Substitutions in a minibinder against a winged helix protein

The target is a winged helix DNA-binding protein from Burkholderiales, possibly one domain of a longer chain. Its site combines helices bearing both hydrophobic and charged side chains with a neighbouring strand and loops. Nothing was measured in a lab: every structure and effect below is a computed prediction.

Target sequence: MQIISEMDAYDRKRMKLMMSLTQTSKAYKAMADRRVSGFGLSQAMALPAVMISRMGNHVRLSDVAELLDLAPSSLVRIMDQLIEAGLLVRVEDESDRRAKILTLTDEGLKRVDLIEQAFSPFRRELLKDVTEEDIDACQRVFDALGGAIRKYDDSRET

Starting binder sequence: MTAEEAKELAEEYKRQRAEYDRQYAEIFAKYGNLDTPEMRAEMQEPYKKYMAVGKRLVAENRGL

This is the structural model for those sequences.
Amino acid sequence: MQIISEMDAYDRKRMKLMMSLTQTSKAYKAMADRRVSGFGLSQAMALPAVMISRMGNHVRLSDVAELLDLAPSSLVRIMDQLIEAGLLVRVEDESDRRAKILTLTDEGLKRVDLIEQAFSPFRRELLKDVTEEDIDACQRVFDALGGAIRKYDDSRET
Amino acid sequence: MTAEEAKELAEEYKRQRAEYDRQYAEIFAKYGNLDTPEMRAEMQEPYKKYMAVGKRLVAENRGL
């Protein structure tokens, strides 16, 4: 008797979904990394730069770390890389000298705009055969799964 | 979320940051310009209010 023969068909669907999520996420990350490299950035640098712009620029370092769920040491390294590239500056907050304000430079804002312009049609092409209904259904699955994982983690004694 | 809604949310985040900074300056002065545990405790609710908008902004806009 094989262990596989004891798994029902619905459990196989759940198993395939989880594997597909993992494999597709890795594939997209690799493609995204290659695409941002054409702008001289890794995805690790590009995503925080884009988010600083979307947050309205002139944002506190501690806010970025908390909102993006980044370890402070990781964020500091990314910031140093962006500053070295001429895309970001870090200044002390006038109202709290212990706080650092992150500000994209003019070149940083232009670079983010180019990245935004490149990724919109990229996403459109990748999803051209996917209906809005399927995207909405997929998002509902991700929301439900994310909620279940958080609940499972909060009950860590099981 | 539409592009206009995203822009409005980023603007709301900026407004909430400005209000937080105003409250910080007021509360900091109340405690003699000292960063005391009591001052930090009084700042918790202003911080939570401000960061709730930031969390929504990131939840709707994070990604490439």
């Amino acid at each position: 008797m094989q262990i596989i023969s004891e798994m029902d068909a619905y459990d196989r669907k759940r198993m395939k979904l989880m594997m597909s999520l993992t494999q597709t996420s890795k594939a997209y990350k690799a493609m995204a990394d290659r695409r941002v490299s054409g702008f001289g950035l890794s995805q690790a640098m590009a995503l925080p730069a884009v988010m600083i712009s979307r947050m309205g620029n002139h944002v506190r370092l501690s806010d970025v770390a908390e909102l993006l769920d980044l370890a402070p040491s990781s964020l500091v390294r990314i910031m140093d890389q962006l500053i070295e590239a001429g895309l970001l500056v870090r200044v002390e907050d006038e109202s709290d000298r212990r706080a650092k304000i992150l500000t994209l430079t003019d070149e940083g804002l232009k670079r983010v705009d180019l990245i935004e312009q490149a990724f919109s049609p990229f996403r459109r092409e990748l999803l051209k055969d996917v209906t809005e209904e399927d995207i909405d259904a997929c998002q509902r699955v991700f929301d439900a799964l994310g909620g279940a994982i958080r609940k499972y983690d909060d009950s860590r004694e099981t | 979320m539409t592009a206009e809604e995203a822009k409005e949310l980023a603007e709301e985040y900026k407004r909430q940051r400005a209000e937080y900074d105003r409250q910080y300056a007021e509360i900091f002065a109340k405690y003699g310009n000292l960063d005391t545990p009591e001052m930090r405790a009084e700042m918790q609710e202003p911080y939570k209010k401000y960061m709730a908008v930031g969390k929504r902004l990131v939840a709707e806009n994070r990604g490439l």

The 64-residue binder meets the target through two helices, the loop between them and a short tail. Each step makes one substitution in the incumbent, the best design so far, which changes only when a variant beats it.

What happens with threonine in place of Leu57, in the binder's second helix?

Result: This is expected to reduce affinity sharply. Leu57 rests against the target's Met55, while the threonine variant has no reliably modelled binding mode. Threonine is shorter, more polar and branched next to the backbone, which may suit neither the methionine nor the helix. Leu57 stays.

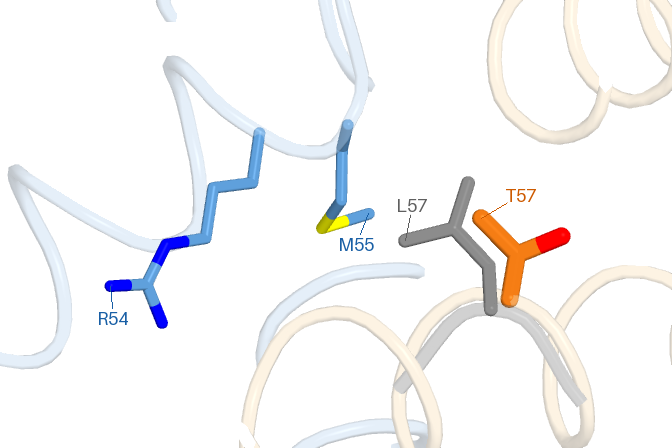
Threonine in place of Leu57, laid onto the earlier pose near target Arg54 and Met55, with the old side chain gray, the new one orange and target residues blue. Each close-up shows one of several predicted models, with close polar atoms joined by dashes; the text follows the consensus of the predictions, so the two can differ.

How does the binder fare with tyrosine in place of Val58, next along that helix?

Result: The substitution is expected to reduce affinity. Valine fits against the target's Leu67 and Leu68. The tyrosine variant cannot be placed with confidence, so crowding by the larger ring is only a plausible explanation. Val58 is kept.

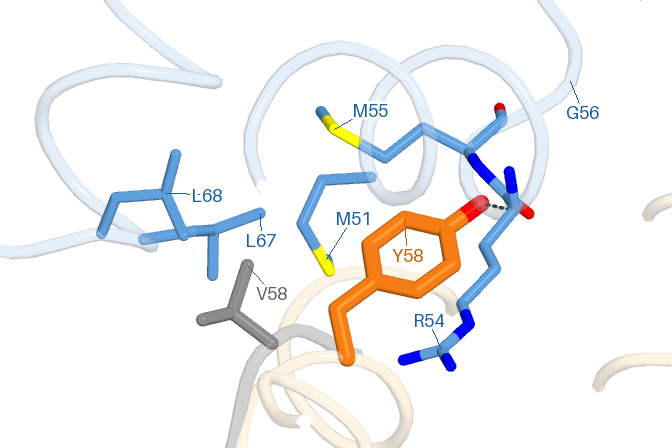
Tyrosine in place of Val58, with target Met51, Met55, Leu67 and Leu68.

What about tryptophan in place of Arg62, in the tail?

Result: Predicted affinity is about the same. Arginine lies against the target's Met51 and Leu68 and hydrogen bonds to the Leu68 backbone. Tryptophan touches Leu47 and Met51 instead, and binder Tyr47 loses its hydrogen bond to target Glu66. New hydrophobic contact may offset the losses. The incumbent stands.

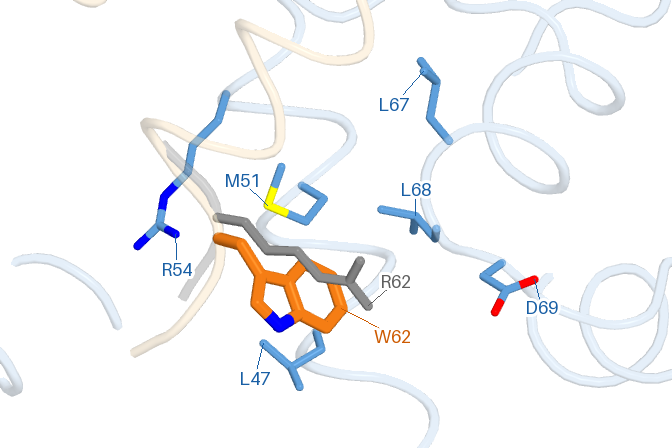
Tryptophan in place of Arg62, near target Leu47, Met51 and Leu68.

Does arginine in place of Lys14, in the first helix, make a difference?

Result: Little change in affinity is expected. Lysine touches the target's Gly56 and hydrogen bonds to its backbone, whereas arginine finds no steady partner. That bond apparently contributes little. Lys14 remains.

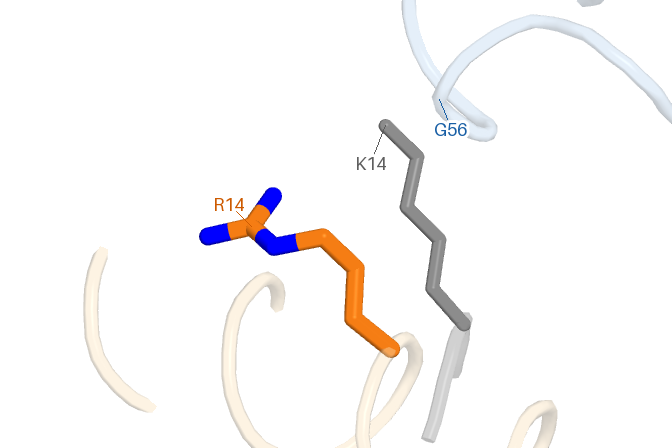
Arginine in place of Lys14, beside target Gly56.

What follows from arginine in place of Tyr24, further along the first helix?

Result: Arginine is expected to enhance affinity. Tyrosine only grazes the target's Ser95, Asp96 and Arg98. Arginine forms salt bridges with Asp93 and Asp96 and lies against Asp96 and Arg60. Pairing with this acidic loop seems to outweigh the nearby positive charge of Arg60. The Arg24 variant becomes the incumbent.

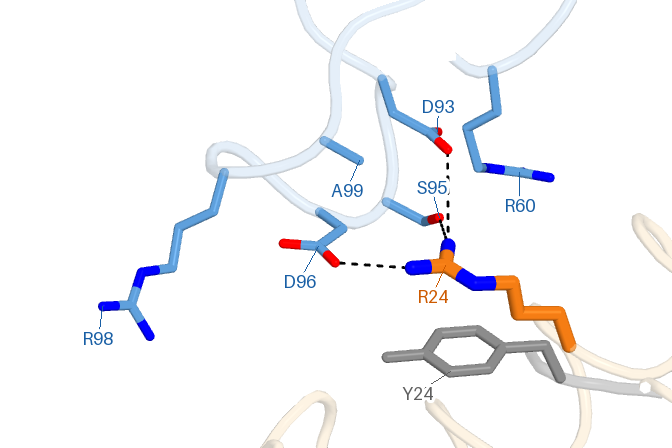
Arginine in place of Tyr24, with target Arg60, Asp93 and Asp96.

What is the effect of lysine in place of the tail's Arg62?

Result: Affinity is expected to hold steady. Lysine keeps the contact with target Met51 and the hydrogen bond to the Leu68 backbone, but trades packing against Leu68 for Leu47. Binder Leu64 gains contact with target Gln43 and Leu47 and loses its backbone bond to Arg123. Position 62 appears tolerant, perhaps because all three residues tried can cover Met51. Arg62 stays.

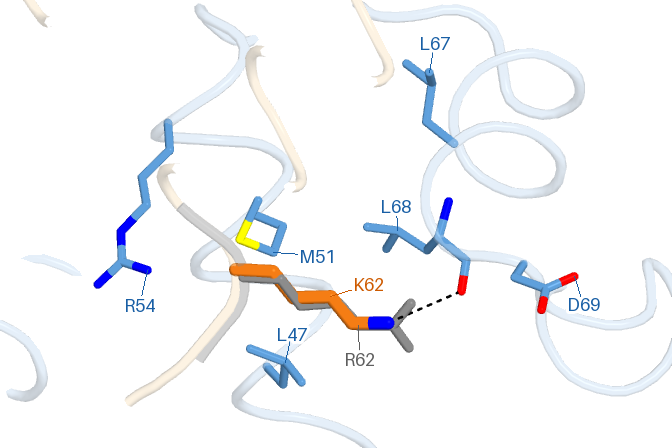
Lysine in place of Arg62, near target Leu47, Met51 and Leu68.

How does methionine in place of Leu64, the binder's C-terminal residue, perform?

Result: A large reduction in affinity is predicted. Leucine nestles against the target's Val50 and Phe119, while its backbone hydrogen bonds to Tyr28 and Arg123. With methionine, no dependable complex emerges. Hydrophobicity alone is apparently insufficient, and a slender, flexible chain may fill this pocket poorly. Leu64 is retained.

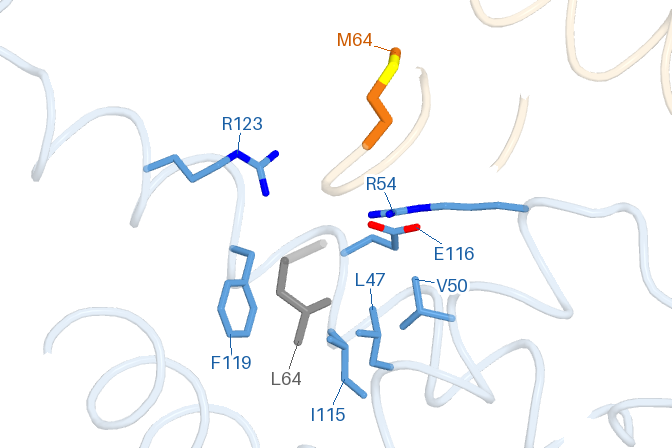
Methionine in place of Leu64, laid onto the earlier pose near target Val50, Phe119 and Arg123.

What does histidine in place of Arg17 do in the first helix?

Result: It is expected to reduce affinity. In the incumbent, arginine hydrogen bonds to the target backbone at Met55 and Asn57. Histidine merely brushes His58, Val59 and Arg60, probably lacking the reach to replace those bonds. A new contact between binder Val58 and target Met51 does not make up the difference. Arg17 stays.

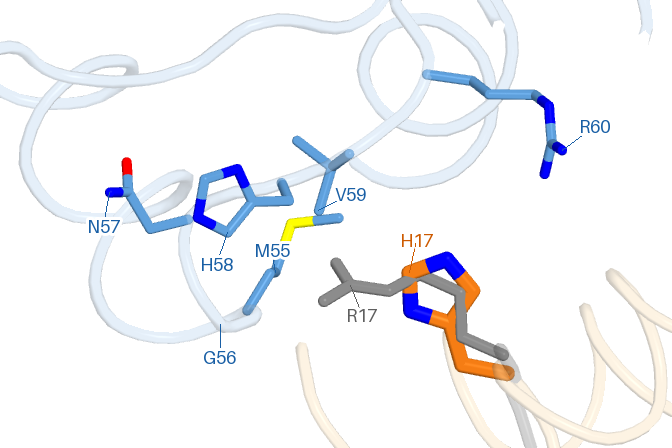
Histidine in place of Arg17, with the target stretch from Met55 to Arg60.

And glutamine in place of Asn61, at the end of the second helix?

Result: Predicted affinity falls steeply. Asn61 hydrogen bonds through its backbone to the target's Arg54, and the glutamine variant has no trustworthy placement. A backbone contact does not explain this side-chain preference. Asparagine often favors the turns that end helices, so it may help position the tail. It is kept.

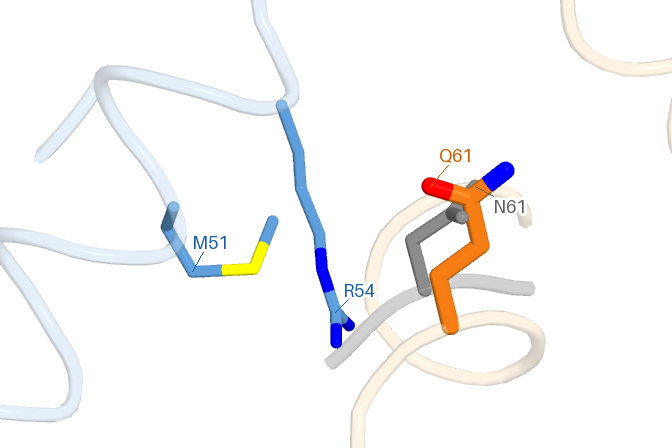
Glutamine in place of Asn61, near target Met51 and Arg54.

How does isoleucine in place of Leu57 compare?

Result: This substitution is expected to reduce affinity greatly. Leucine's contact with target Met55 gives way to a complex that cannot be modelled reliably. Isoleucine matches leucine in size and hydrophobicity but, like threonine, branches at the beta carbon, which suggests that shape is the problem. The incumbent is unchanged.

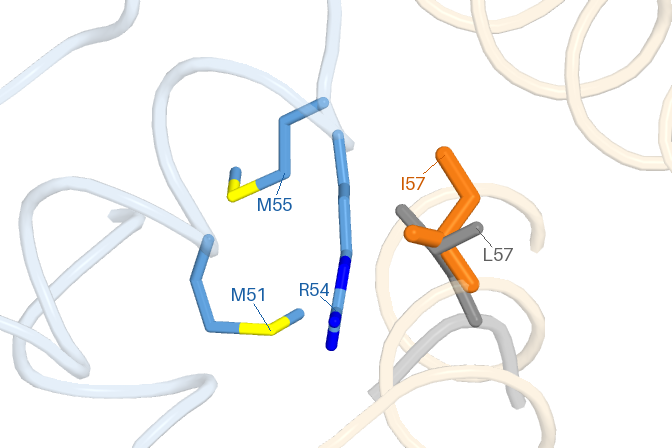
Isoleucine in place of Leu57, with target Met51, Arg54 and Met55.

What comes of histidine in place of Tyr47, in the second helix?

Result: Enhanced affinity is expected. The incumbent's tyrosine hydrogen bonds to the target's Asp63, whereas histidine bonds to Glu66, and binder Lys55 loses contact with target Leu67. A compact polar ring may suit this acidic surface, though the contacts alone do not explain the gain. His47 joins Arg24 in the incumbent.

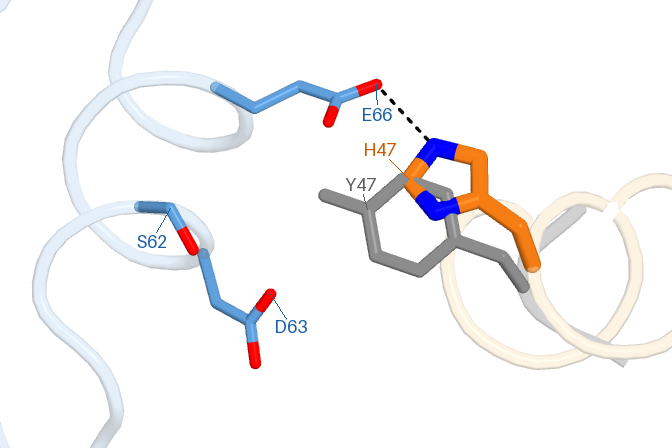
Histidine in place of Tyr47, beside target Asp63 and Glu66.

What happens at the C-terminus with arginine in place of Leu64?

Result: Arginine is expected to reduce affinity severely. Leucine here contacts the target's Gln43, Val50 and Phe119, with backbone bonds to Tyr28 and Arg123. The variant yields no convincing bound arrangement. A flexible, positive side chain probably sits badly in a mostly hydrophobic pocket beside Arg123. Leu64 remains.

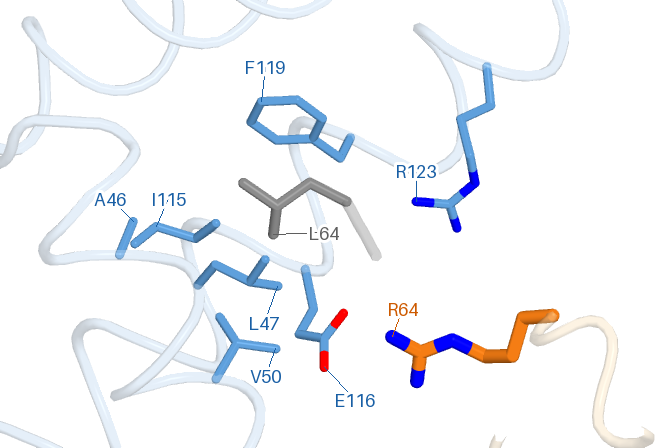
Arginine in place of Leu64, laid onto the earlier pose near target Val50, Phe119 and Arg123.

What about phenylalanine in place of Leu57?

Result: The change is expected to enhance affinity. Where leucine touches only the target's Met55, the ring lies against Arg54 as well. Binder Arg17 gains a hydrogen bond to the target's His58 backbone and binder Leu64 reaches target Ile115, while binder Tyr50 loses its bond to target Asp63. Phenylalanine plausibly succeeds by offering a broad face without beta branching. Phe57 is carried forward.

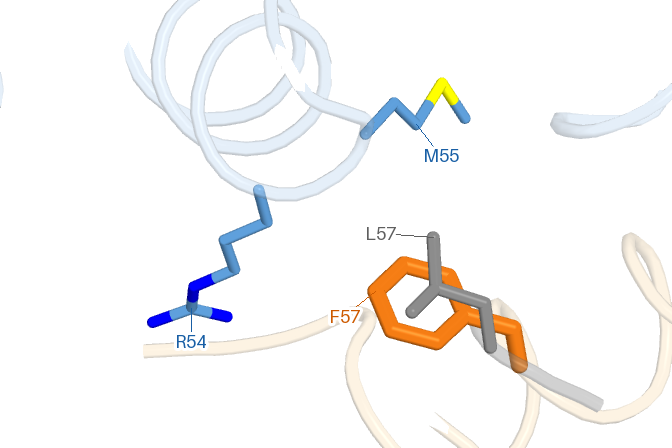
Phenylalanine in place of Leu57, with target Arg54 and Met55.

Does alanine in place of Gly54, within the second helix, alter the prediction?

Result: It is expected to reduce affinity. Glycine hardly meets the target's Leu67, while alanine presses against it. Binder His47 switches from target Glu66 to Asp63, and binder Lys55 gains a salt bridge to Glu66 and contact with Leu67. However, binder Tyr50 and Val58 lose their packing against Asp63 and Leu68, respectively. The added methyl group may nudge the helix out of its closest fit. Gly54 stays.

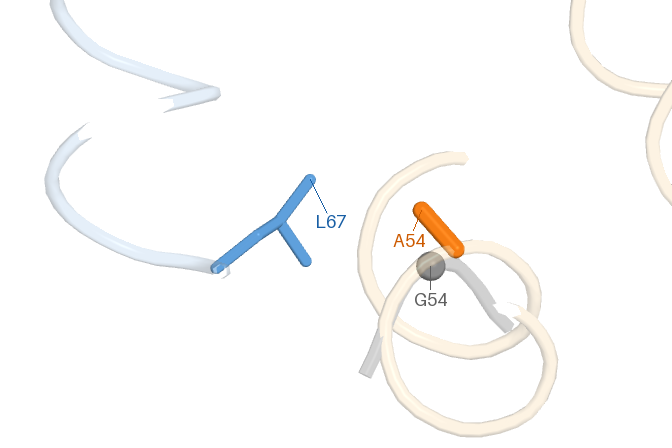
Alanine in place of Gly54, next to target Leu67.

How does histidine in place of Phe28, in the first helix, fare?

Result: No real shift in affinity is predicted. Phenylalanine leans on the target's Asp96. Histidine keeps that contact, touches Ser95 and hydrogen bonds to its backbone. The extra bond may simply replace one to water. Phe28 is retained.

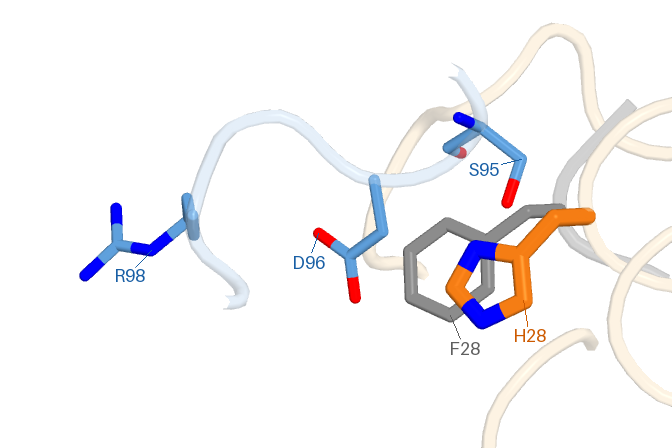
Histidine in place of Phe28, near target Ser95, Asp96 and Arg98.

What is the effect of phenylalanine in place of Leu64?

Result: Affinity is expected to stay about level. The ring keeps contact with the target's Val50 and Phe119 and adds Val36, Ala46 and Leu47, while binder Arg62 also reaches Leu47. The Ile115 contact and the backbone bond to Arg123 are lost, though the bond to Tyr28 persists. The pocket seems to accept hydrophobic side chains broader than methionine, without rewarding extra size. Leu64 stays.

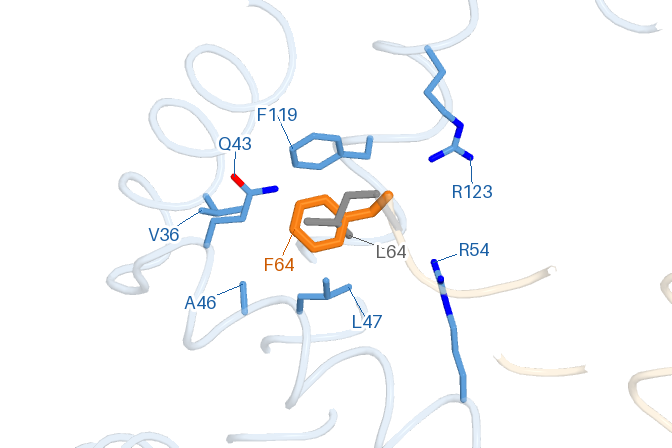
Phenylalanine in place of Leu64, among target Val36, Ala46, Leu47 and Phe119.

The best design overall carries Arg24, His47 and Phe57. Its interface is modelled with confidence, and its predicted affinity is far above that of the start.

Final binder sequence: MTAEEAKELAEEYKRQRAEYDRQRAEIFAKYGNLDTPEMRAEMQEPHKKYMAVGKRFVAENRGL

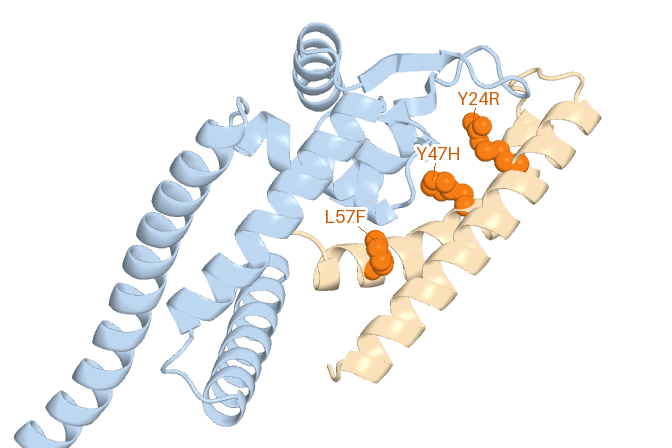
The whole final complex, with the target pale blue, the binder pale orange and the side chains that differ from the start as orange spheres.

Against this target, the predictions favor close hydrophobic packing from the binder's second helix and tail. Position 57 does best with phenylalanine over the target's Arg54 and Met55, and valine at 58 and glycine at 54 suit the surface around Leu67. Position 64 needs leucine or phenylalanine against target Val50 and Phe119, with asparagine kept at 61 where the tail begins.

On the polar side, they favor arginine at 17 to reach the target backbone, arginine at 24 for the target's Asp93 and Asp96, and histidine at 47 for Glu66. The binder's Asp21 and Asp35 form modelled salt bridges with target Arg60 and Arg98, but neither was varied. Positions 14, 28 and 62 tolerate the alternatives tried.

The predictions disfavor beta-branched residues at 57, added bulk at 54 or 58, histidine at 17, glutamine at 61, and methionine or arginine at 64. Even a conservative substitution can be costly at these positions, and an extra contact does not by itself raise predicted affinity.